A proline-rich loop offers a binder little conventional grip: its rings are nonpolar and its backbone is short of hydrogen-bond donors. The site in this DinB-like domain-containing protein from Actinomycetes paired such a loop with a helix whose valines lay among charged residues, so a partner had to accommodate both kinds of surface.

The target sequence was: MDAMPPPPAEHDTTDWTFVVDDGCAECGYTPHDPVLTSERLQATVPRWASVLERPGVRERPSPAVWSPLEYASHSRDLVRVLGERVTMMLAQQQGAPFADYDGEVEAVRQEFWAGDPQTVAGEIAAETQRTVDVLGGVRGDAWERTGLRGDGQPFTVAQLSRYLLHDIEHHLHDVDG

The starting design, a 72-residue minibinder, was: SEEEAREGLRFLIKMIELYEKQPYNPSLQELIDLYIKKIEKFMSPELKKEFEKAKKGYEKVKKEKEKEAEKQ

Predicted structure:
Amino acid sequence: MDAMPPPPAEHDTTDWTFVVDDGCAECGYTPHDPVLTSERLQATVPRWASVLERPGVRERPSPAVWSPLEYASHSRDLVRVLGERVTMMLAQQQGAPFADYDGEVEAVRQEFWAGDPQTVAGEIAAETQRTVDVLGGVRGDAWERTGLRGDGQPFTVAQLSRYLLHDIEHHLHDVDG
Amino acid sequence: SEEEAREGLRFLIKMIELYEKQPYNPSLQELIDLYIKKIEKFMSPELKKEFEKAKKGYEKVKKEKEKEAEKQ
Repeated sequence: MDAMPPPPAEHDTTDWTFVVDDGCAECGYTPHDPVLTSERLQATVPRWASVLERPGVRERPSPAVWSPLEYASHSRDLVRVLGERVTMMLAQQQGAPFADYDGEVEAVRQEFWAGDPQTVAGEIAAETQRTVDVLGGVRGDAWERTGLRGDGQPFTVAQLSRYLLHDIEHHLHDVDG
Repeated sequence: SEEEAREGLRFLIKMIELYEKQPYNPSLQELIDLYIKKIEKFMSPELKKEFEKAKKGYEKVKKEKEKEAEKQ
């Protein structure tokens, strides 16, 4: 049952960190109060479940553009990454170095195109619950603890929450979810 | 299918060209390495010669870039 891997999707080289302060005109995201991150993440779970029930969920609209299944798999990883990074930032206080995450590398490594939609929907729900639990531990000054992306870009917990929630919601916009 | 394999080879070659034109990019290197492994078994005899040529050229450039990165 091995299928020819699709070509890697082409990435925009835009550094999306500006959305943390400025929002995103493409998808309509505006910077949110980070305490709302948990409820907004939870709201994405049924949206992804609905997307993943569609006919043609594995079909790319063009060779360079991910399928809804690939976007959902990427969003599962982003929710997990948020929780992992916040956990480190809560443990280390300042300057926690993030493990690198590259969505295109992971799409090939994990074979996003070949995943089972029902399994991915369940994984999104599970990872979201874990990250919501981690965020439930963020209080007061902990929102201002910092971490470092591999390129040296610093994020507070609040900024990272905005950054990654935007990414997930932007992908729902990409698939009309 | 043969069409899908040909498109995959075309994209591999495009990625290798991008890799050659920029400074050492370990994420792109990892992507190319993974993609080579994933598509190799789908290369028909007609595609194999071009695939092996691309792979060989890439490996040479990869070794050069890795050596340069080690000096930094």

All structures and binding effects were computed rather than measured. Binder helix 1 faced the target's N-terminal loop, while helix 2 spanned that loop and the target helix bearing V105, V108 and R109. Each mutant was made from, and compared with, the incumbent, the best design so far.

The mutation S27->N, in binder helix 2, improved predicted binding. Serine had only grazed target D102 and V105, whereas asparagine lay against D102 and hydrogen-bonded to it. The longer side chain probably brought a donor within reach of the aspartate. This mutant became the incumbent.

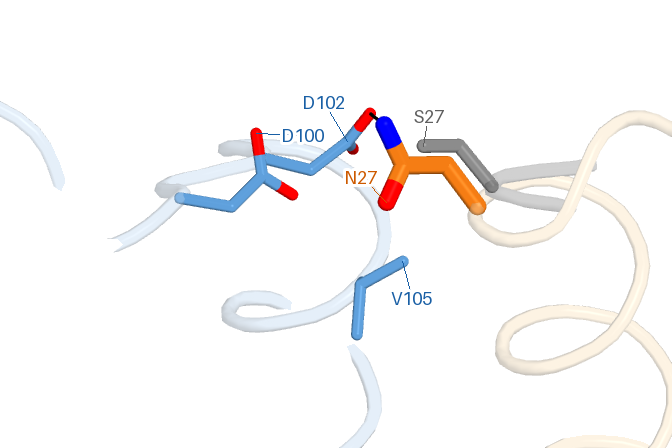
S27->N beside target D100, D102 and V105, with the old side chain gray, the new one orange and target residues blue. Only one of the repeated predictions is pictured each time, with dashes for its possible hydrogen bonds; the text counts only contacts that most of the models share.

With Y35->H, also in helix 2, computed binding went down sharply. Tyrosine had rested on target P8, but histidine merely brushed P5, and a new contact between binder L34 and target V108 did not compensate. A smaller, more polar ring was presumably a poorer cover for prolines.

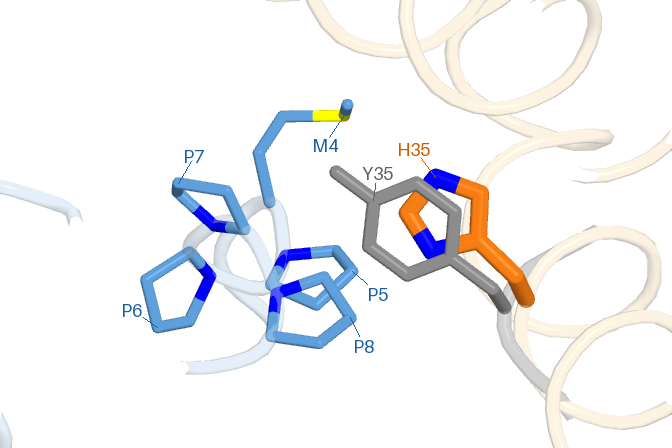
Y35->H with target residues M4 through P8.

K38->R, a turn farther along, was predicted to impair binding. Arginine kept the salt bridge to target E111, added packing on P5 and hydrogen-bonded to the backbone of V108 and R109. It lost lysine's packing on V108, which may have mattered more than those gains.

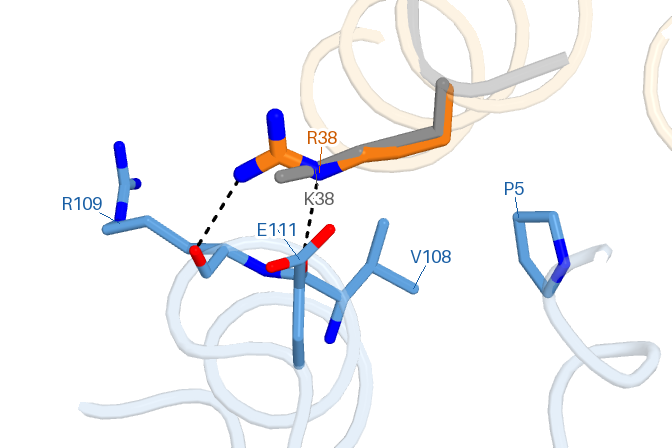
K38->R near target P5, V108, R109 and E111.

L34->D in helix 2 was predicted to be strongly deleterious. Leucine had lain against target R109, and the mutant could not be placed on the target with confidence. Although aspartate might seem a natural partner for arginine, this position probably needed nonpolar bulk against the target helix.

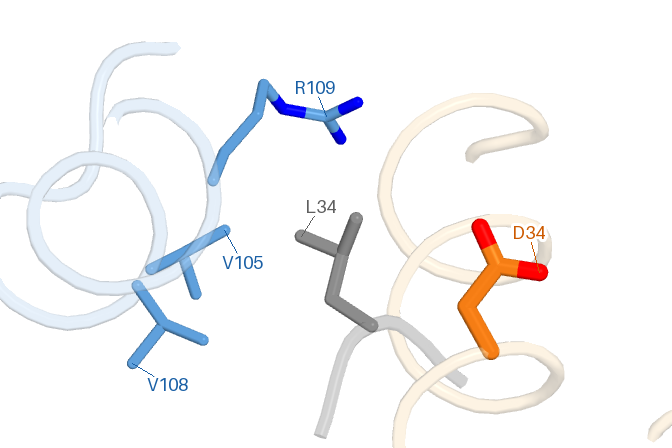
L34->D by target V105, V108 and R109.

In helix 1, G8->I was superior by the score. Glycine had scarcely reached target M4; isoleucine packed on both M4 and P7, apparently filling a nonpolar gap. Elsewhere, binder L34 gained target V108, and Y35 gained P5 and a hydrogen bond to the P6 backbone, while binder L31, I39 and F42 lost contact with P8, M4 and P5, respectively. The mutation was carried forward alongside N27.

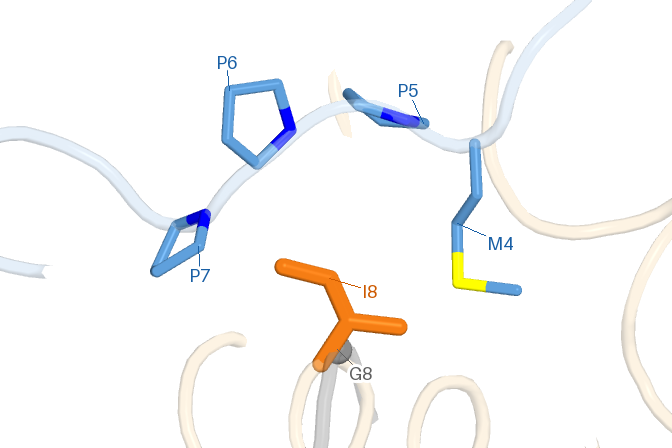
G8->I against target M4, P5, P6 and P7.

Combining F11->M in helix 1 with Y35->F reduced predicted binding. Methionine still met target P7. Phenylalanine lay on P7 and P8 but gave up tyrosine's contacts with P5 and V108 and its bond to the P6 backbone. Binder F42 regained P5, while N27 lost its hydrogen bond. The missing hydroxyl was a plausible cause, though the two mutations were not separated.

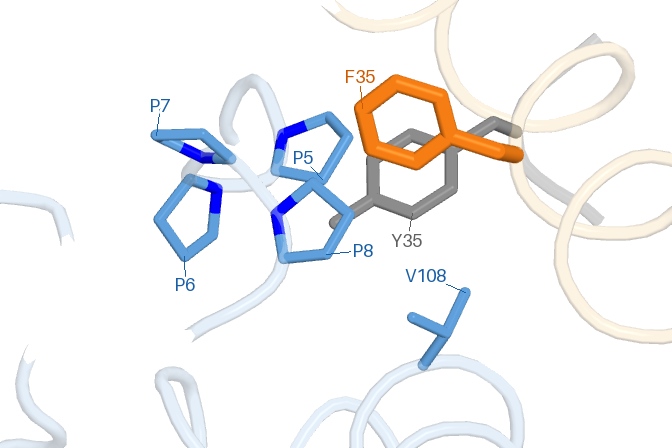
Y35->F with target P5 through P8 and V108.

The double mutant Y35->L and K38->F was far inferior by the score. Leucine retained only target P8, and phenylalanine exchanged V108 and the E111 salt bridge for P5 and W113. Binder N27 also lost its hydrogen bond to D102. Nonpolar packing seemed a poor substitute for these polar links, but neither mutation could be blamed alone.

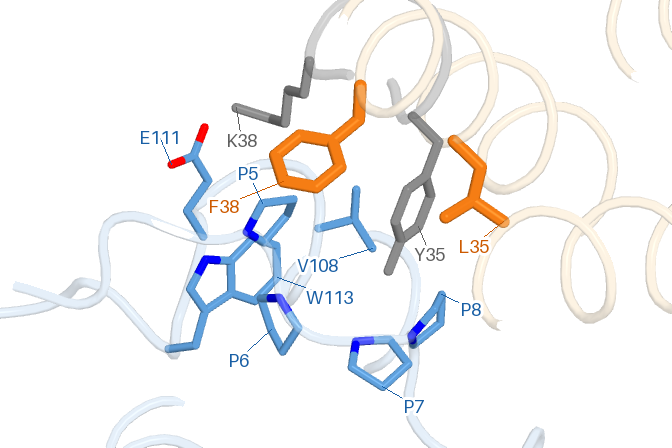
Y35->L and K38->F among target P5 through P8, V108, E111 and W113.

Predicted binding was greatly reduced by I8->T together with L31->A in helix 2. Threonine held target M4 but not P7. Leucine had covered E104, V105 and V108, whereas alanine met V108 and R109, and binder N27 moved from D102 to R109. Removing nonpolar bulk from both helices appeared to let the binder slip.

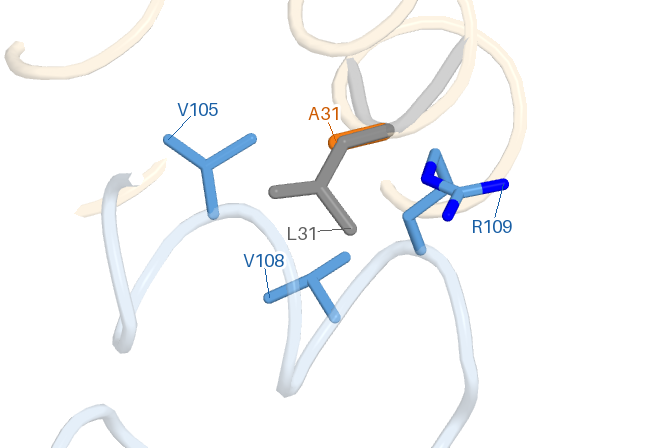
L31->A near target V105, V108 and R109, with the old binder laid onto the new pose.

Y35->H, now in the presence of I8, again sent computed binding steeply down. Histidine kept target P8 and V108 but lost P5 and the hydrogen bond to the P6 backbone. It can donate such bonds, but probably lacked tyrosine's reach.

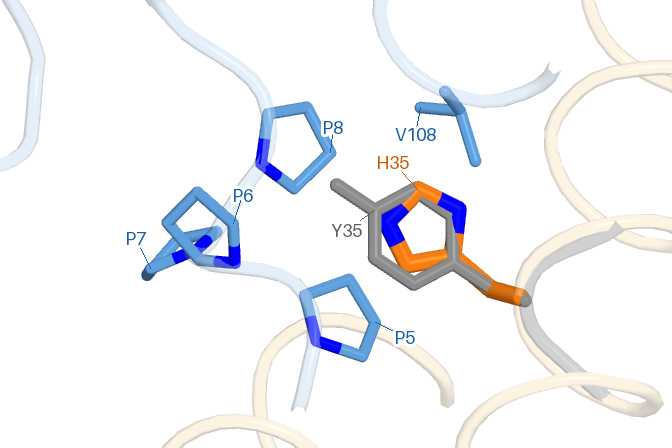
Y35->H beside target P5 through P8 and V108.

K41->R, late in helix 2, left predicted binding essentially unchanged. Lysine's packing and salt bridge with target D2 gave way to a hydrogen bond to that residue's backbone. This edge of the site seemed to tolerate either arrangement, and the incumbent kept its lysine.

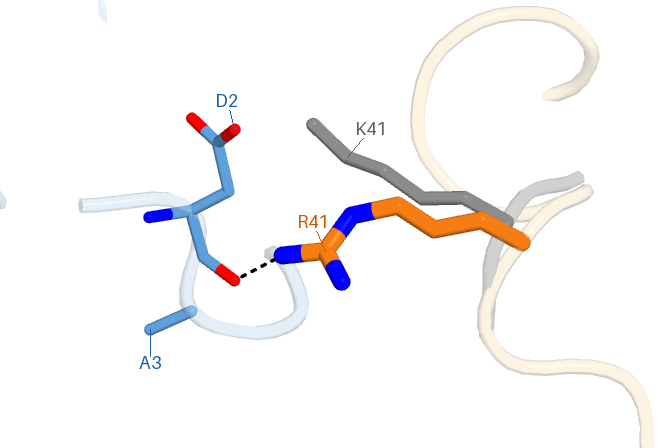
K41->R next to target D2 and A3.

N27->Q was predicted to be deleterious. Glutamine still touched target D102 but no longer hydrogen-bonded to it. Since serine had also failed to make that bond, asparagine's intermediate length seemed to position the donor best.

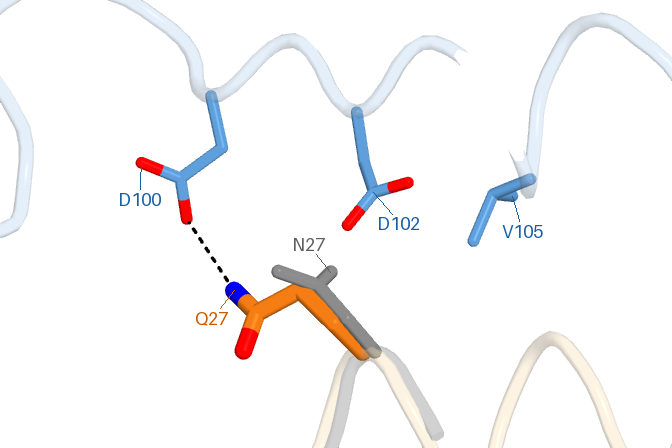
N27->Q near target D100, D102 and V105.

For I8->W, computed binding went down by a wide margin. Where isoleucine had met target M4 and P7, tryptophan spread from M4 through P8 and hydrogen-bonded to the P5 backbone. These richer contacts did not explain the loss, although the indole may have been too bulky for the space.

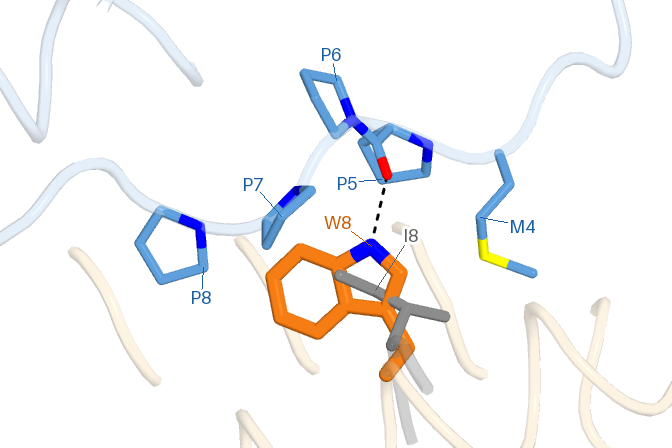
I8->W along target M4 through P8.

S1->A, at the binder's N-terminus, combined with K38->N was inferior by the score. Alanine, like serine, hardly touched target M4. Asparagine packed on P5 but lost V108 and the salt bridge to E111, making position 38 the likelier, though unproven, cause.

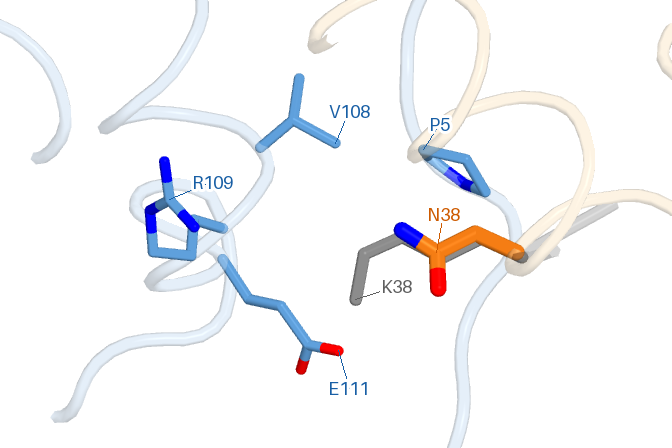
K38->N with target P5, V108, R109 and E111.

K38->R, retested with I8 in place, reduced predicted binding. Arginine once more preserved the salt bridge to target E111 and traded V108 for P5. Positive charge alone was apparently insufficient here.

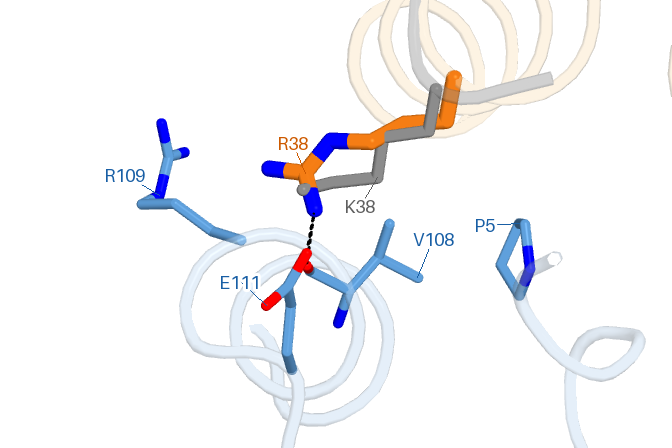
K38->R facing target P5, V108, R109 and E111.

I8->D was predicted to impair binding severely. No reliable bound structure emerged, so new contacts could not be assigned. A carboxylate in place of the isoleucine on target M4 and P7 would probably have shed water without finding a compensating charge.

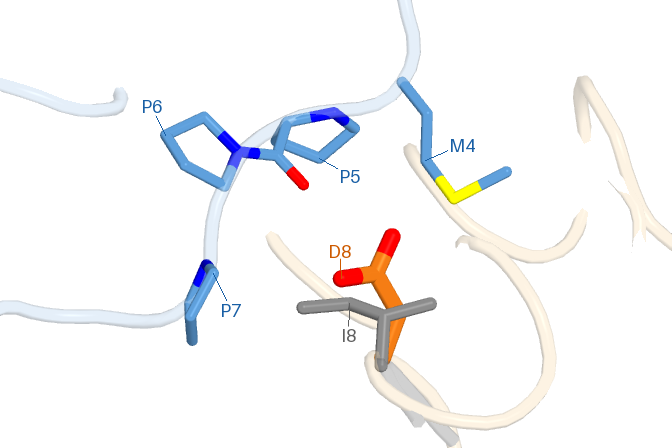
I8->D near target M4 through P7, with the mutant laid onto the earlier design's pose.

Computed binding went down with K38->V. Valine kept target V108 and added P5, but could not pair with E111. Binder I8 gained P6, and P5 picked up binder F42 while losing Y35. Taken with the arginine mutants, this suggested that lysine served twice, its methylenes on V108 and its ammonium group on E111.

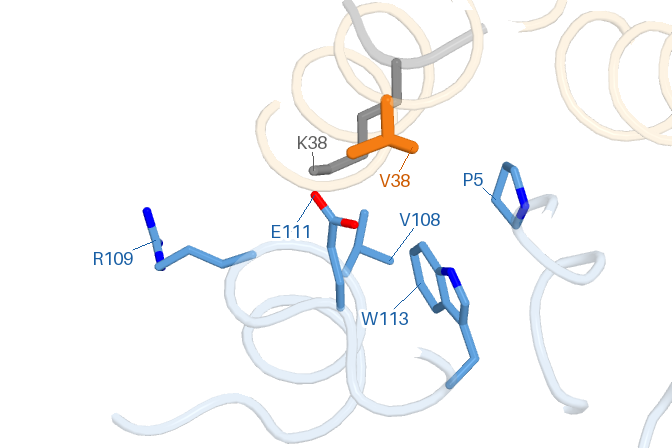
K38->V among target P5, V108, R109, E111 and W113.

F11->T paired with M43->L was predicted to be beneficial. Phenylalanine had lain on target P7, whereas threonine settled on P8, and binder F42 recovered P5. Position 43, in a loop after helix 2, made no lasting target contact with either side chain. A smaller residue at 11 may have let the proline loop seat better, but an indirect effect of leucine could not be excluded. Both mutations entered the incumbent.

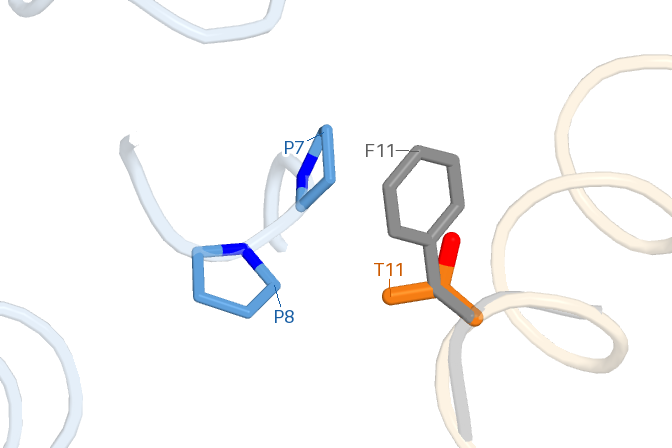
F11->T beside target P7 and P8.

On this background, Y35->H reduced predicted binding. Tyrosine had engaged target P5, P7, P8, V108 and the P6 backbone; histidine retained only V108. Binder I8 also lost P7 and F42 lost P5, suggesting that tyrosine helped hold the loop against its neighbors.

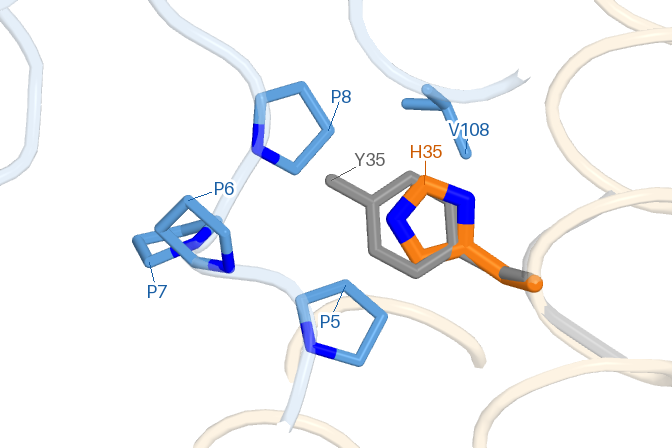
Y35->H with target P5 through P8 and V108.

The best design overall carried G8->I, F11->T, S27->N and M43->L. Its predicted binding was greatly improved over the start, and its interface was modelled with confidence.

Its sequence was: SEEEAREILRTLIKMIELYEKQPYNPNLQELIDLYIKKIEKFLSPELKKEFEKAKKGYEKVKKEKEKEAEKQ

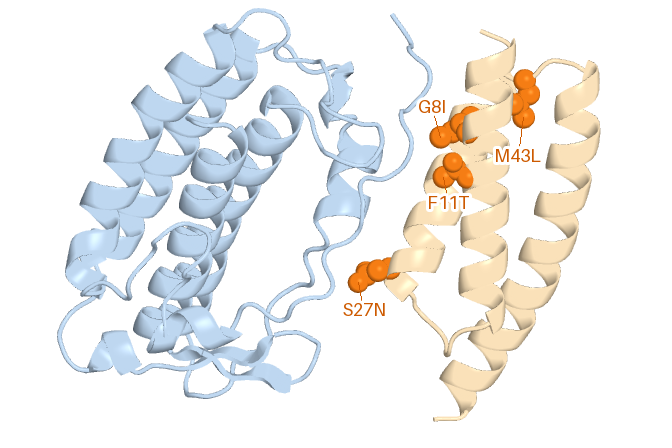
The whole final complex, with the target pale blue, the binder pale orange and side chains that differ from the start as orange spheres.

The predictions favored a binder that joined the proline loop to the target helix through tyrosine at 35, with its ring on the prolines and V108 and a hydrogen bond to the P6 backbone. Against the loop they favored a medium-sized nonpolar residue, isoleucine, at 8, and accepted threonine at 11 when accompanied by leucine at 43. Binder E4, M15, I39 and F42 completed that face but were not varied. Leucines at 31 and 34 covered the target helix, beside an untested salt bridge from binder E30 to R109.

Polar positions called for exact geometry: asparagine at 27 for target D102, and lysine at 38 for both V108 and E111. Only at 41, near target D2, did lysine and arginine serve about equally. The predictions argued against aspartate at 8 or 34, tryptophan at 8, shrinking 8 and 31 together, and replacing Y35 or K38, even where the substitute made new contacts.